Client: What surface of the target does the binder cover?

Consultant: The target is an HD domain-containing protein, possibly just one domain of it, and the binder, a nanobody, covers a mostly helical patch of hydrophobic, polar and charged side chains. Every structure and binding outcome here is computed, not measured.

Client: These are the sequences, each numbered sequentially, with no antibody numbering scheme.

Target: MSTNEVPRCGVDTVAEIARLFQLNGDSQYGGEDVSQLEHGLQAAWLAEQEEAGSELIAAALLHDIGHLLHHLPDDAPDNGIDDLHEQLAFEWLESRFPPEVLEPVRLHVQAKRYLCTAEDGYWESLSAPSKQSLELQGGPMSDQECEDYRANPHFKASLRLRRWDDLAKIDNLETPPIEHFLDYVQQVVVDCEPQS

Starting nanobody: QVQLVESGGGLVQPGGSLRLSCAASGFDIEKSVMSWVRQAPGEGFEWVSSIFRYGPRLDGDSAKGRFTTSRDDAKNTLYLQMSNLQPEDTGVYYCATGLFWLDLGGDGSWGQGTQVTVSS

Computed backbone of the complex, before any changes:
């Protein structure tokens, strides 16, 4: 850019998302029978089924985008990778989306800790890797942490996202293709204003 | 405005069957995600199953193979057909709109529940 920088445009962000899923979305989601792409599509579809609005549908599609951002060496320690994936996702989303997308994504990580305290049986239902990851994140929430979390303006949205995330491992579920959900992303991306 | 009224609960022996109904008013059940949720005595809420707009059904682990969720759009009524009931299925069964069946103060509407008791 010799004289002017081209402003970042929402169409460029949508295309970047499509490319990330195309290149990296076929990897397995955790130990489950779905791919990363399938997991994201199912979460977005669940949000759409509940008429959650464009911000939460986009948040659901994108909540695990950190797994598609390959910034780590191949030999990175497994236990540290989930925290780094979450941080990468937050950094990527913060520059591209408003708080109504970012904050549910940021907080849905904490929602797991909340549910371990607030919902009987939730901790016991977690797999051993999930329990280990949760302990690294700070363990089940204290009563004070639960009060603080419930007071957050995005509490309800983040808990909804946690539930869709937990459900989005459905074998053989047909969803619309990613292009369907990218229309919601286009509606909420931080964009350069069109010249009038 | 929105009302959900569950019925069909009762006392059954292990291995028995029940059909629960949820009569809905104030909205069209066919255009909504509908769920069954249960609460055993002294326990939290457990998601049982959902039926989605445009047809697919998603069942929780406890429901798979034994319970069938369906709806009759003409009667605006959701059903839960339960078979091979066991004592651990004892609890209050609720129908709800949406997938939010936790103590969040209700993004969706709930019914009053119907008691199912499985005992010899």
């Amino acid at each position: 850019m010799s004289t002017n920088e081209v402003p970042r445009c929402g169409v460029d962000t949508v295309a970047e998302i499509a490319r990330l899923f195309q290149l990296n979305g076929d990897s397995q989601y955790g130990g489950e029978d779905v791919s990363q792409l399938e997991h994201g599509l199912q979460a977005a579809w669940l949000a759409e089924q509940e008429e959650a609005g464009s911000e939460l549908i986009a948040a659901a599609l994108l909540h695990d985008i950190g797994h598609l951002l390959h910034h780590l060496p191949d030999d990175a320690p497994d236990n540290g990778i989930d925290d780094l994936h979450e941080q990468l996702a937050f950094e990527w989303l913060e520059s591209r989306f408003p708080p109504e997308v970012l904050e549910p994504v940021r907080l849905h990580v904490q929602a797991k800790r909340y549910l371990c305290t607030a919902e009987d049986g939730y901790w016991e239902s977690l797999s051993a890797p999930s329990k280990q990851s949760l302990e690294l994140q700070g363990g089940p929430m204290s009563d004070q942490e639960c009060e603080d979390y419930r007071a957050n303006p995005h509490f309800k949205a983040s808990l909804r996202l946690r539930r869709w995330d937990d459900l989005a491992k459905i074998d053989n579920l047909e969803t619309p293709p990613i292009e369907h959900f990218l229309d919601y992303v286009q509606q909420v991306v931080v964009d350069c204003e069109p010249q009038s | 405005q929105v009302q959900l009224v569950e019925s069909g609960g009762g006392l059954v022996q292990p291995g028995g069957s029940l059909r629960l109904s949820c009569a809905a008013s104030g909205f069209d059940i066919e255009k909504s995600v509908m769920s069954w949720v249960r609460q055993a005595p002294g326990e939290g809420f457990e998601w049982v199953s959902s039926i989605f707009r445009y047809g697919p059904r998603l069942d929780g682990d406890s429901a798979k193979g034994r319970f069938t969720t369906s709806r009759d759009d003409a009667k605006n009524t959701l059903y839960l057909q339960m078979s091979n009931l066991q004592p651990e299925d004892t609890g209050v069964y609720y129908c709800a709109t949406g997938l939010f069946w936790l103590d969040l103060g209700g993004d969706g509407s709930w019914g009053q529940g119907t008691q199912v008791t499985v005992s010899s």

Each candidate is compared with the parent, the best design so far. Is the binder's Leu58Ile in CDR2, with Asp107Leu in CDR3, neutral for binding?

Consultant: No, it is predicted to be very detrimental. In the parent, Leu58 rests on the target's Leu167 and Ile170, and Asp107 forms a salt bridge with its Lys156. The candidate has no reliable pose. Leucine cannot pair with that charge, but either substitution could be responsible.

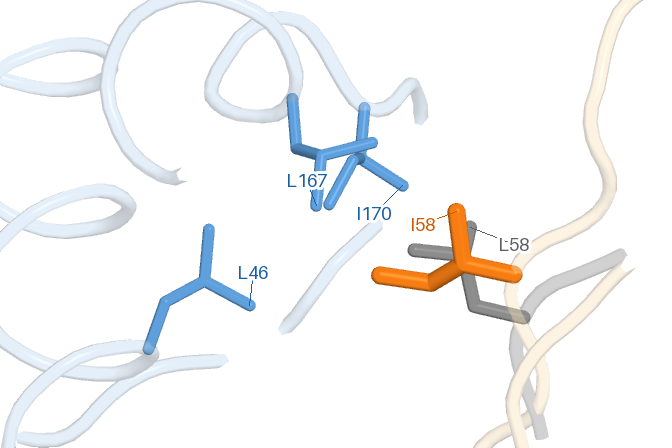
Leu58Ile near the target's Leu46, Leu167 and Ile170, with the old side chain gray, the new one orange and target residues blue. Throughout, dashed lines are the polar contacts of just the one model drawn; the text counts only contacts that most of the models share.

Client: Would you expect Val33Thr, in CDR1, to destabilise the complex?

Consultant: Yes, severely, according to the prediction. Val33 lies against the target's Gln49, and with threonine no convincing pose emerges. The two are similar in shape, so trading a methyl for a hydroxyl probably spoils a nonpolar contact.

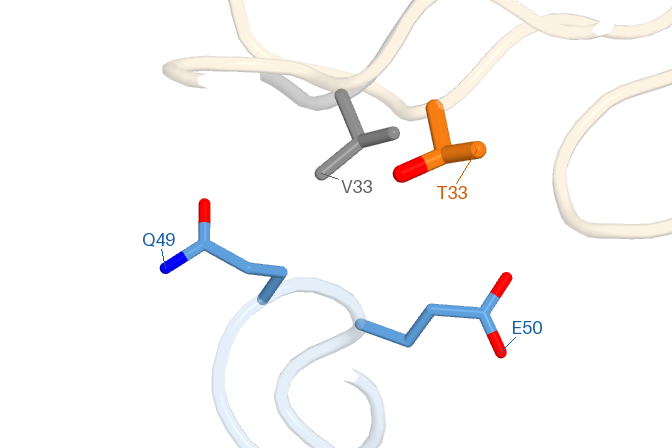
Val33Thr beside the target's Gln49 and Glu50.

Client: Will Asp107Tyr let the binder engage more strongly?

Consultant: No, less strongly in the prediction, and the pose is uncertain. Tyrosine lacks the negative charge that pairs with the target's Lys156, which plausibly explains the loss.

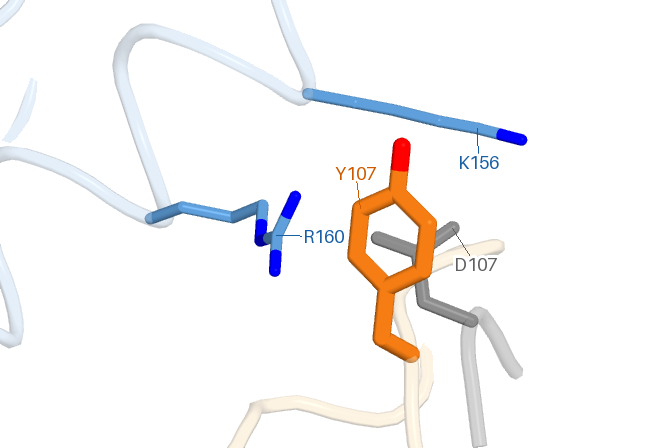
Asp107Tyr near the target's Lys156 and Arg160.

Client: Is Gly98Asn with Leu102Glu, both in CDR3, a neutral change?

Consultant: No, predicted binding is much worse. Gly98 only grazes the target's Glu50, Leu102 has no consistent contact, and the candidate cannot be placed reliably. The contacts leave this unexplained.

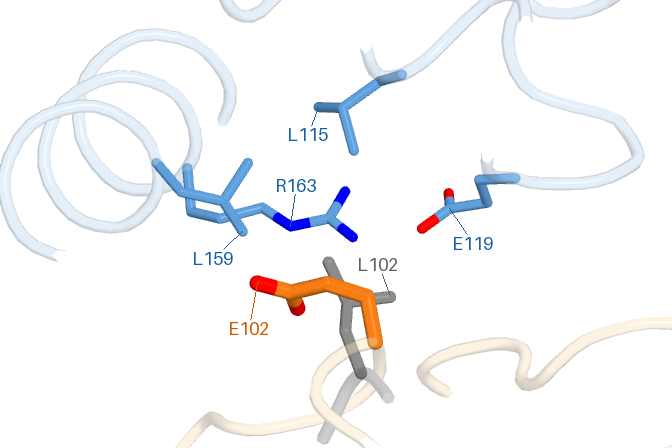
Leu102Glu near the target's Leu115, Glu119, Leu159 and Arg163.

Client: Would Phe52Arg, in CDR2, destabilise the complex?

Consultant: Yes, it is likely to be greatly destabilised. Phe52 nestles against the target's Trp45, Leu46 and Gln49, whereas arginine yields no dependable pose. A charge probably sits badly on this largely hydrophobic spot.

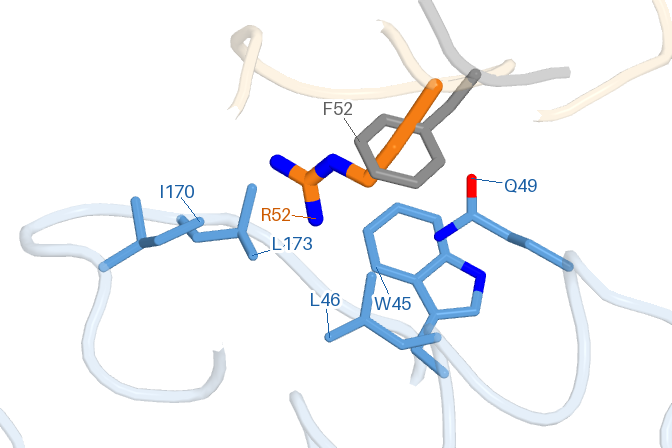
Phe52Arg among the target's Trp45, Leu46, Gln49, Ile170 and Leu173.

Client: Will Leu58Met with Leu99His, in CDR3, strengthen engagement?

Consultant: No, it is predicted to be far weaker, with no settled pose. Besides Leu58's hydrophobic contacts, this puts Leu99's at risk: it touches the target's Glu50 and Leu167, and its backbone hydrogen-bonds to Glu50. A polar ring may fit poorly there, though the two effects cannot be separated.

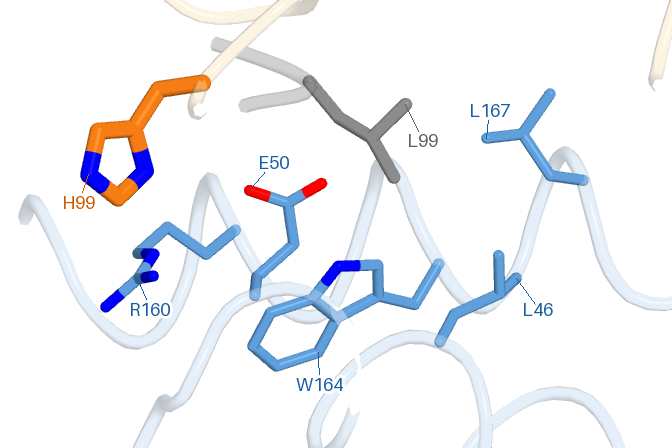
Leu99His near the target's Leu46, Glu50, Trp164 and Leu167.

Client: Is Leu102Ala with Gly105Asp, both in CDR3, neutral?

Consultant: No, it is predicted to be beneficial, and this becomes the parent. Like the leucine, Ala102 makes no lasting contact. Asp105 reaches the target's Lys156, which the glycine does not, while Asp107 loses its salt bridge there. An acid near lysine makes chemical sense, but neither substitution can be credited alone.

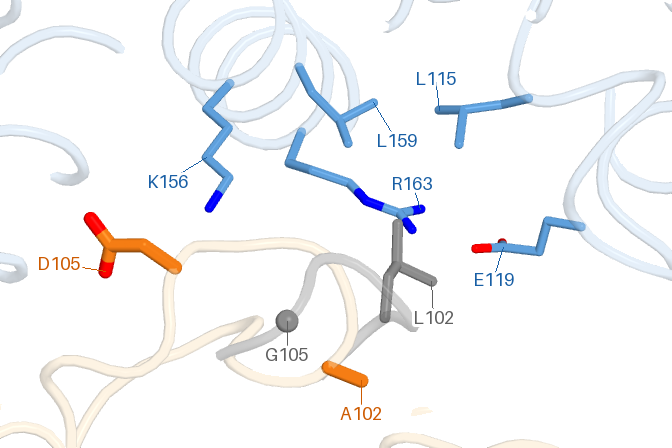
Leu102Ala and Gly105Asp near the target's Glu119, Lys156, Leu159 and Arg163.

Client: Would you expect Phe100Tyr, in CDR3, to destabilise the complex?

Consultant: Yes, the model suggests a large loss of stability. Phe100 just brushes the target's Arg163, yet one added hydroxyl leaves the pose unresolved. So light a contact does not explain the result.

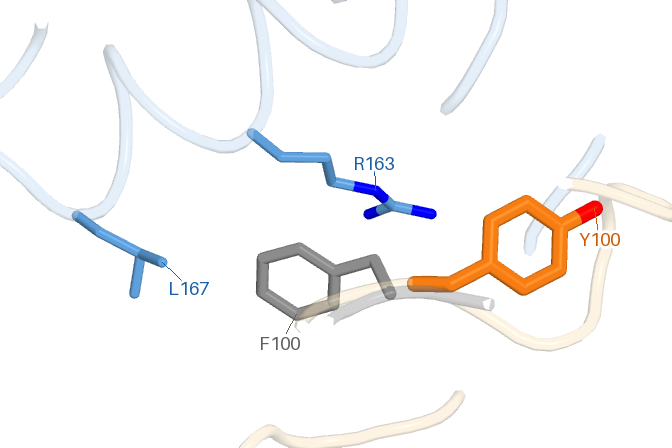
Phe100Tyr beside the target's Arg163 and Leu167.

Client: Will Leu58Met with Leu99Asn give stronger engagement?

Consultant: No, far weaker in the prediction, with no trustworthy pose. In this parent, Leu58 touches the target's Leu167 and Leu99 its Glu50. Asparagine offers less nonpolar surface than leucine, but Leu58Met, shared with the histidine candidate, could equally be the cause.

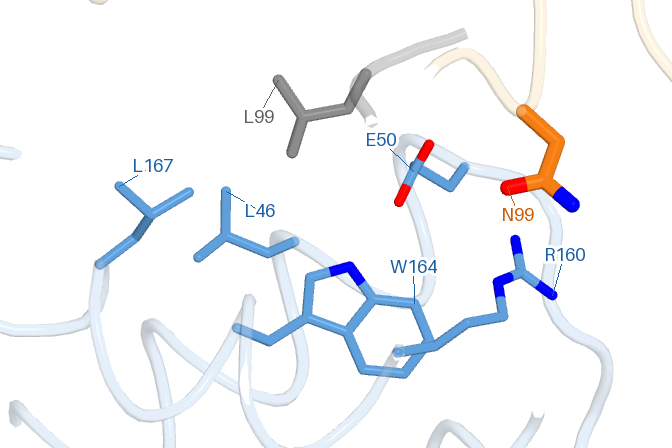
Leu99Asn, laid onto the earlier design's pose, near the target's Leu46, Glu50, Trp164 and Leu167.

Client: Is Tyr54Asp, in CDR2, neutral as far as binding goes?

Consultant: No, predicted binding improves, and this is the new parent. Tyrosine has no regular contact, whereas aspartate hydrogen-bonds to the target's Gln49, whose amide is a natural partner for a carboxylate. Asp107 also recovers its salt bridge with the target's Lys156. Both may contribute.

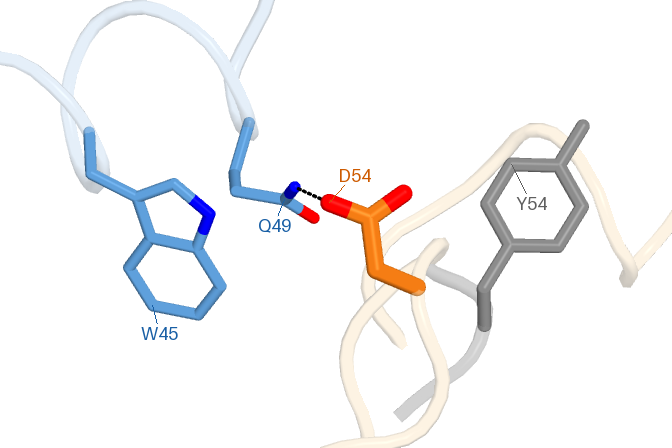
Tyr54Asp beside the target's Trp45 and Gln49.

Client: Would Phe52Arg with Leu99Tyr destabilise the complex?

Consultant: Yes, heavily, as modelled. No credible pose remains to preserve Phe52's contacts around the target's Trp45 or Leu99's with its Glu50. Arginine is very costly by itself, so this says little about tyrosine.

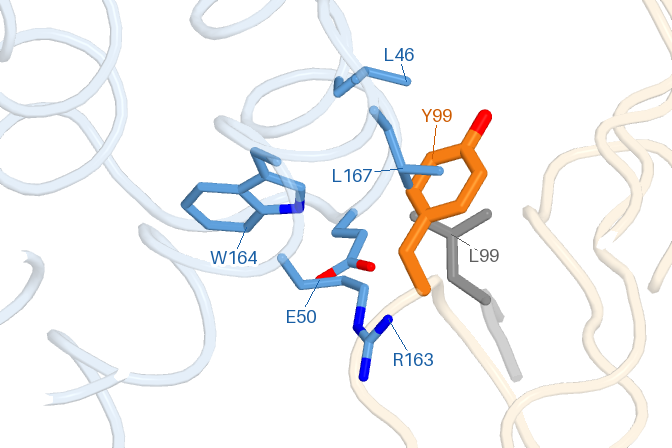
Leu99Tyr near the target's Leu46, Glu50, Arg163, Trp164 and Leu167.

Client: Will Asp54Leu let the binder engage more strongly?

Consultant: No, much less strongly by prediction, and its placement is uncertain. Leucine's side chain cannot replace the hydrogen bond to the target's Gln49. Since aspartate also beats tyrosine, this position seems to favor a short polar group.

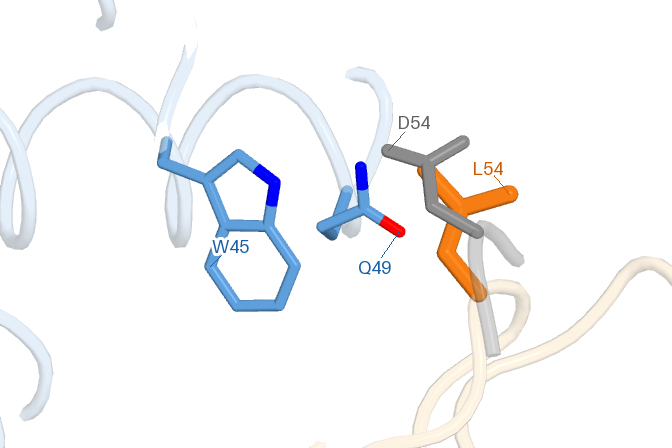
Asp54Leu beside the target's Trp45 and Gln49.

Client: Is Val33His with Phe52Val a neutral change?

Consultant: No, it is predicted to be highly detrimental, and the pose shifts. His33 hardly reaches the target's Gln49, while Val52 keeps Trp45 and Gln49 but loses Leu46. The binder's Arg53 loses its packing and backbone hydrogen bond with Gln49, and its Phe100 replaces Trp101 against the target's Leu167. The pair probably disturbs the fit around Gln49.

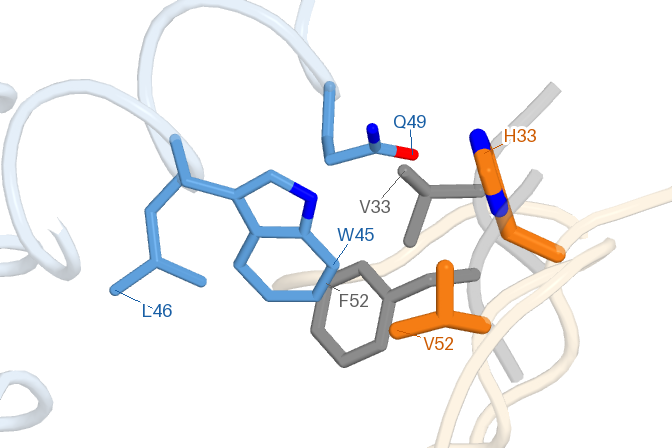
Phe52Val and Val33His near the target's Trp45, Leu46 and Gln49.

Client: Would you expect Arg53His, in CDR2, with Leu99Ile to destabilise the complex?

Consultant: Yes, it is likely destabilised, and the pose moves. Arg53 hydrogen-bonds to the target's Gln49 and forms a salt bridge with its Glu51; the shorter, mostly uncharged histidine only skims Gln49. Ile99 retains leucine's contacts with the target's Glu50, and Phe100 settles against its Arg163. That points to losing arginine as the cause, without isolating it.

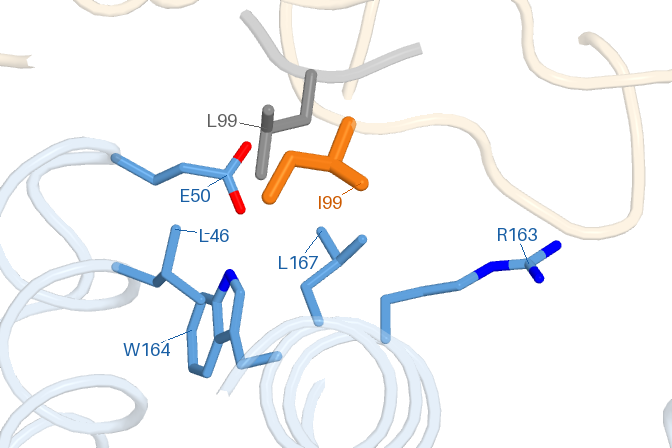
Leu99Ile near the target's Leu46, Glu50, Arg163, Trp164 and Leu167.

Client: Will Phe52Met with Trp101Pro, in CDR3, strengthen engagement?

Consultant: Yes, it is predicted to be far stronger, and the pair is kept. Met52 holds the target's Trp45 and Gln49 but not Leu46. Pro101 gives up tryptophan's contacts with the target's Arg163 and Leu167, and Phe100 takes over both. The gain comes despite Asp107 losing its packing on the target's Lys156 and Asp103 nearing its like-charged Glu119. Proline may shape the loop so that Phe100 fits, and flexible methionine may suit its hydrophobic spot, but their shares are unknown.

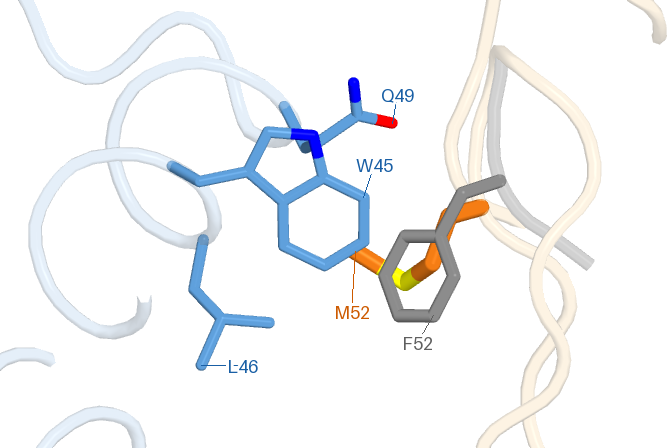
Phe52Met beside the target's Trp45, Leu46 and Gln49.

Client: Which design is best overall?

Consultant: That one, carrying Phe52Met, Tyr54Asp, Trp101Pro, Leu102Ala and Gly105Asp. It is predicted to bind far better than the starting nanobody, with a confidently modelled interface.

Final nanobody: QVQLVESGGGLVQPGGSLRLSCAASGFDIEKSVMSWVRQAPGEGFEWVSSIMRDGPRLDGDSAKGRFTTSRDDAKNTLYLQMSNLQPEDTGVYYCATGLFPADLDGDGSWGQGTQVTVSS

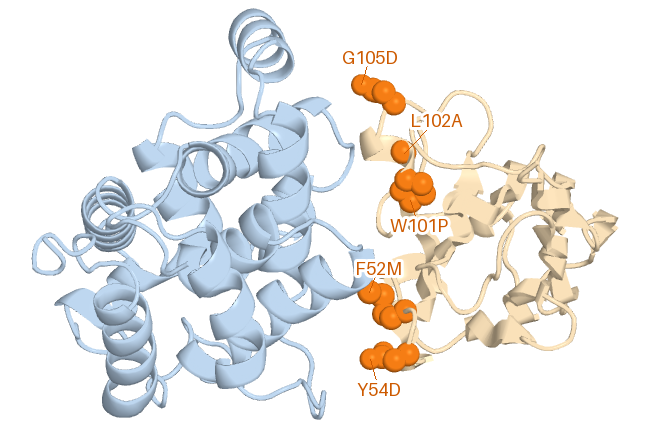
The whole final complex, with the target pale blue, the binder pale orange and side chains that differ from the start as orange spheres.

Client: So what does this target want from a binder?

Consultant: The predictions favor close contact around the target's Gln49: valine at binder position 33, a hydrophobic side chain at 52 that also meets Trp45, aspartate at 54 for a hydrogen bond, and arginine at 53 reaching Glu51.

The target's Leu167 and Ile170 take hydrophobic partners, supplied by the binder's Trp47, Leu58, Leu99 and Phe100, while Leu99's backbone bonds to Glu50. The target's Lys156 and Arg163 pair with acids, the binder's Asp107 and Asp103. Pro101, Ala102 and Asp105 belong to favored pairs of substitutions, but none makes a steady contact in the final design.

As single substitutions, the predictions disfavor threonine at 33, arginine at 52, leucine at 54 and tyrosine at 100 or 107. Replacing Arg53, Leu58 or Leu99 also looks risky, though that evidence comes only from paired substitutions.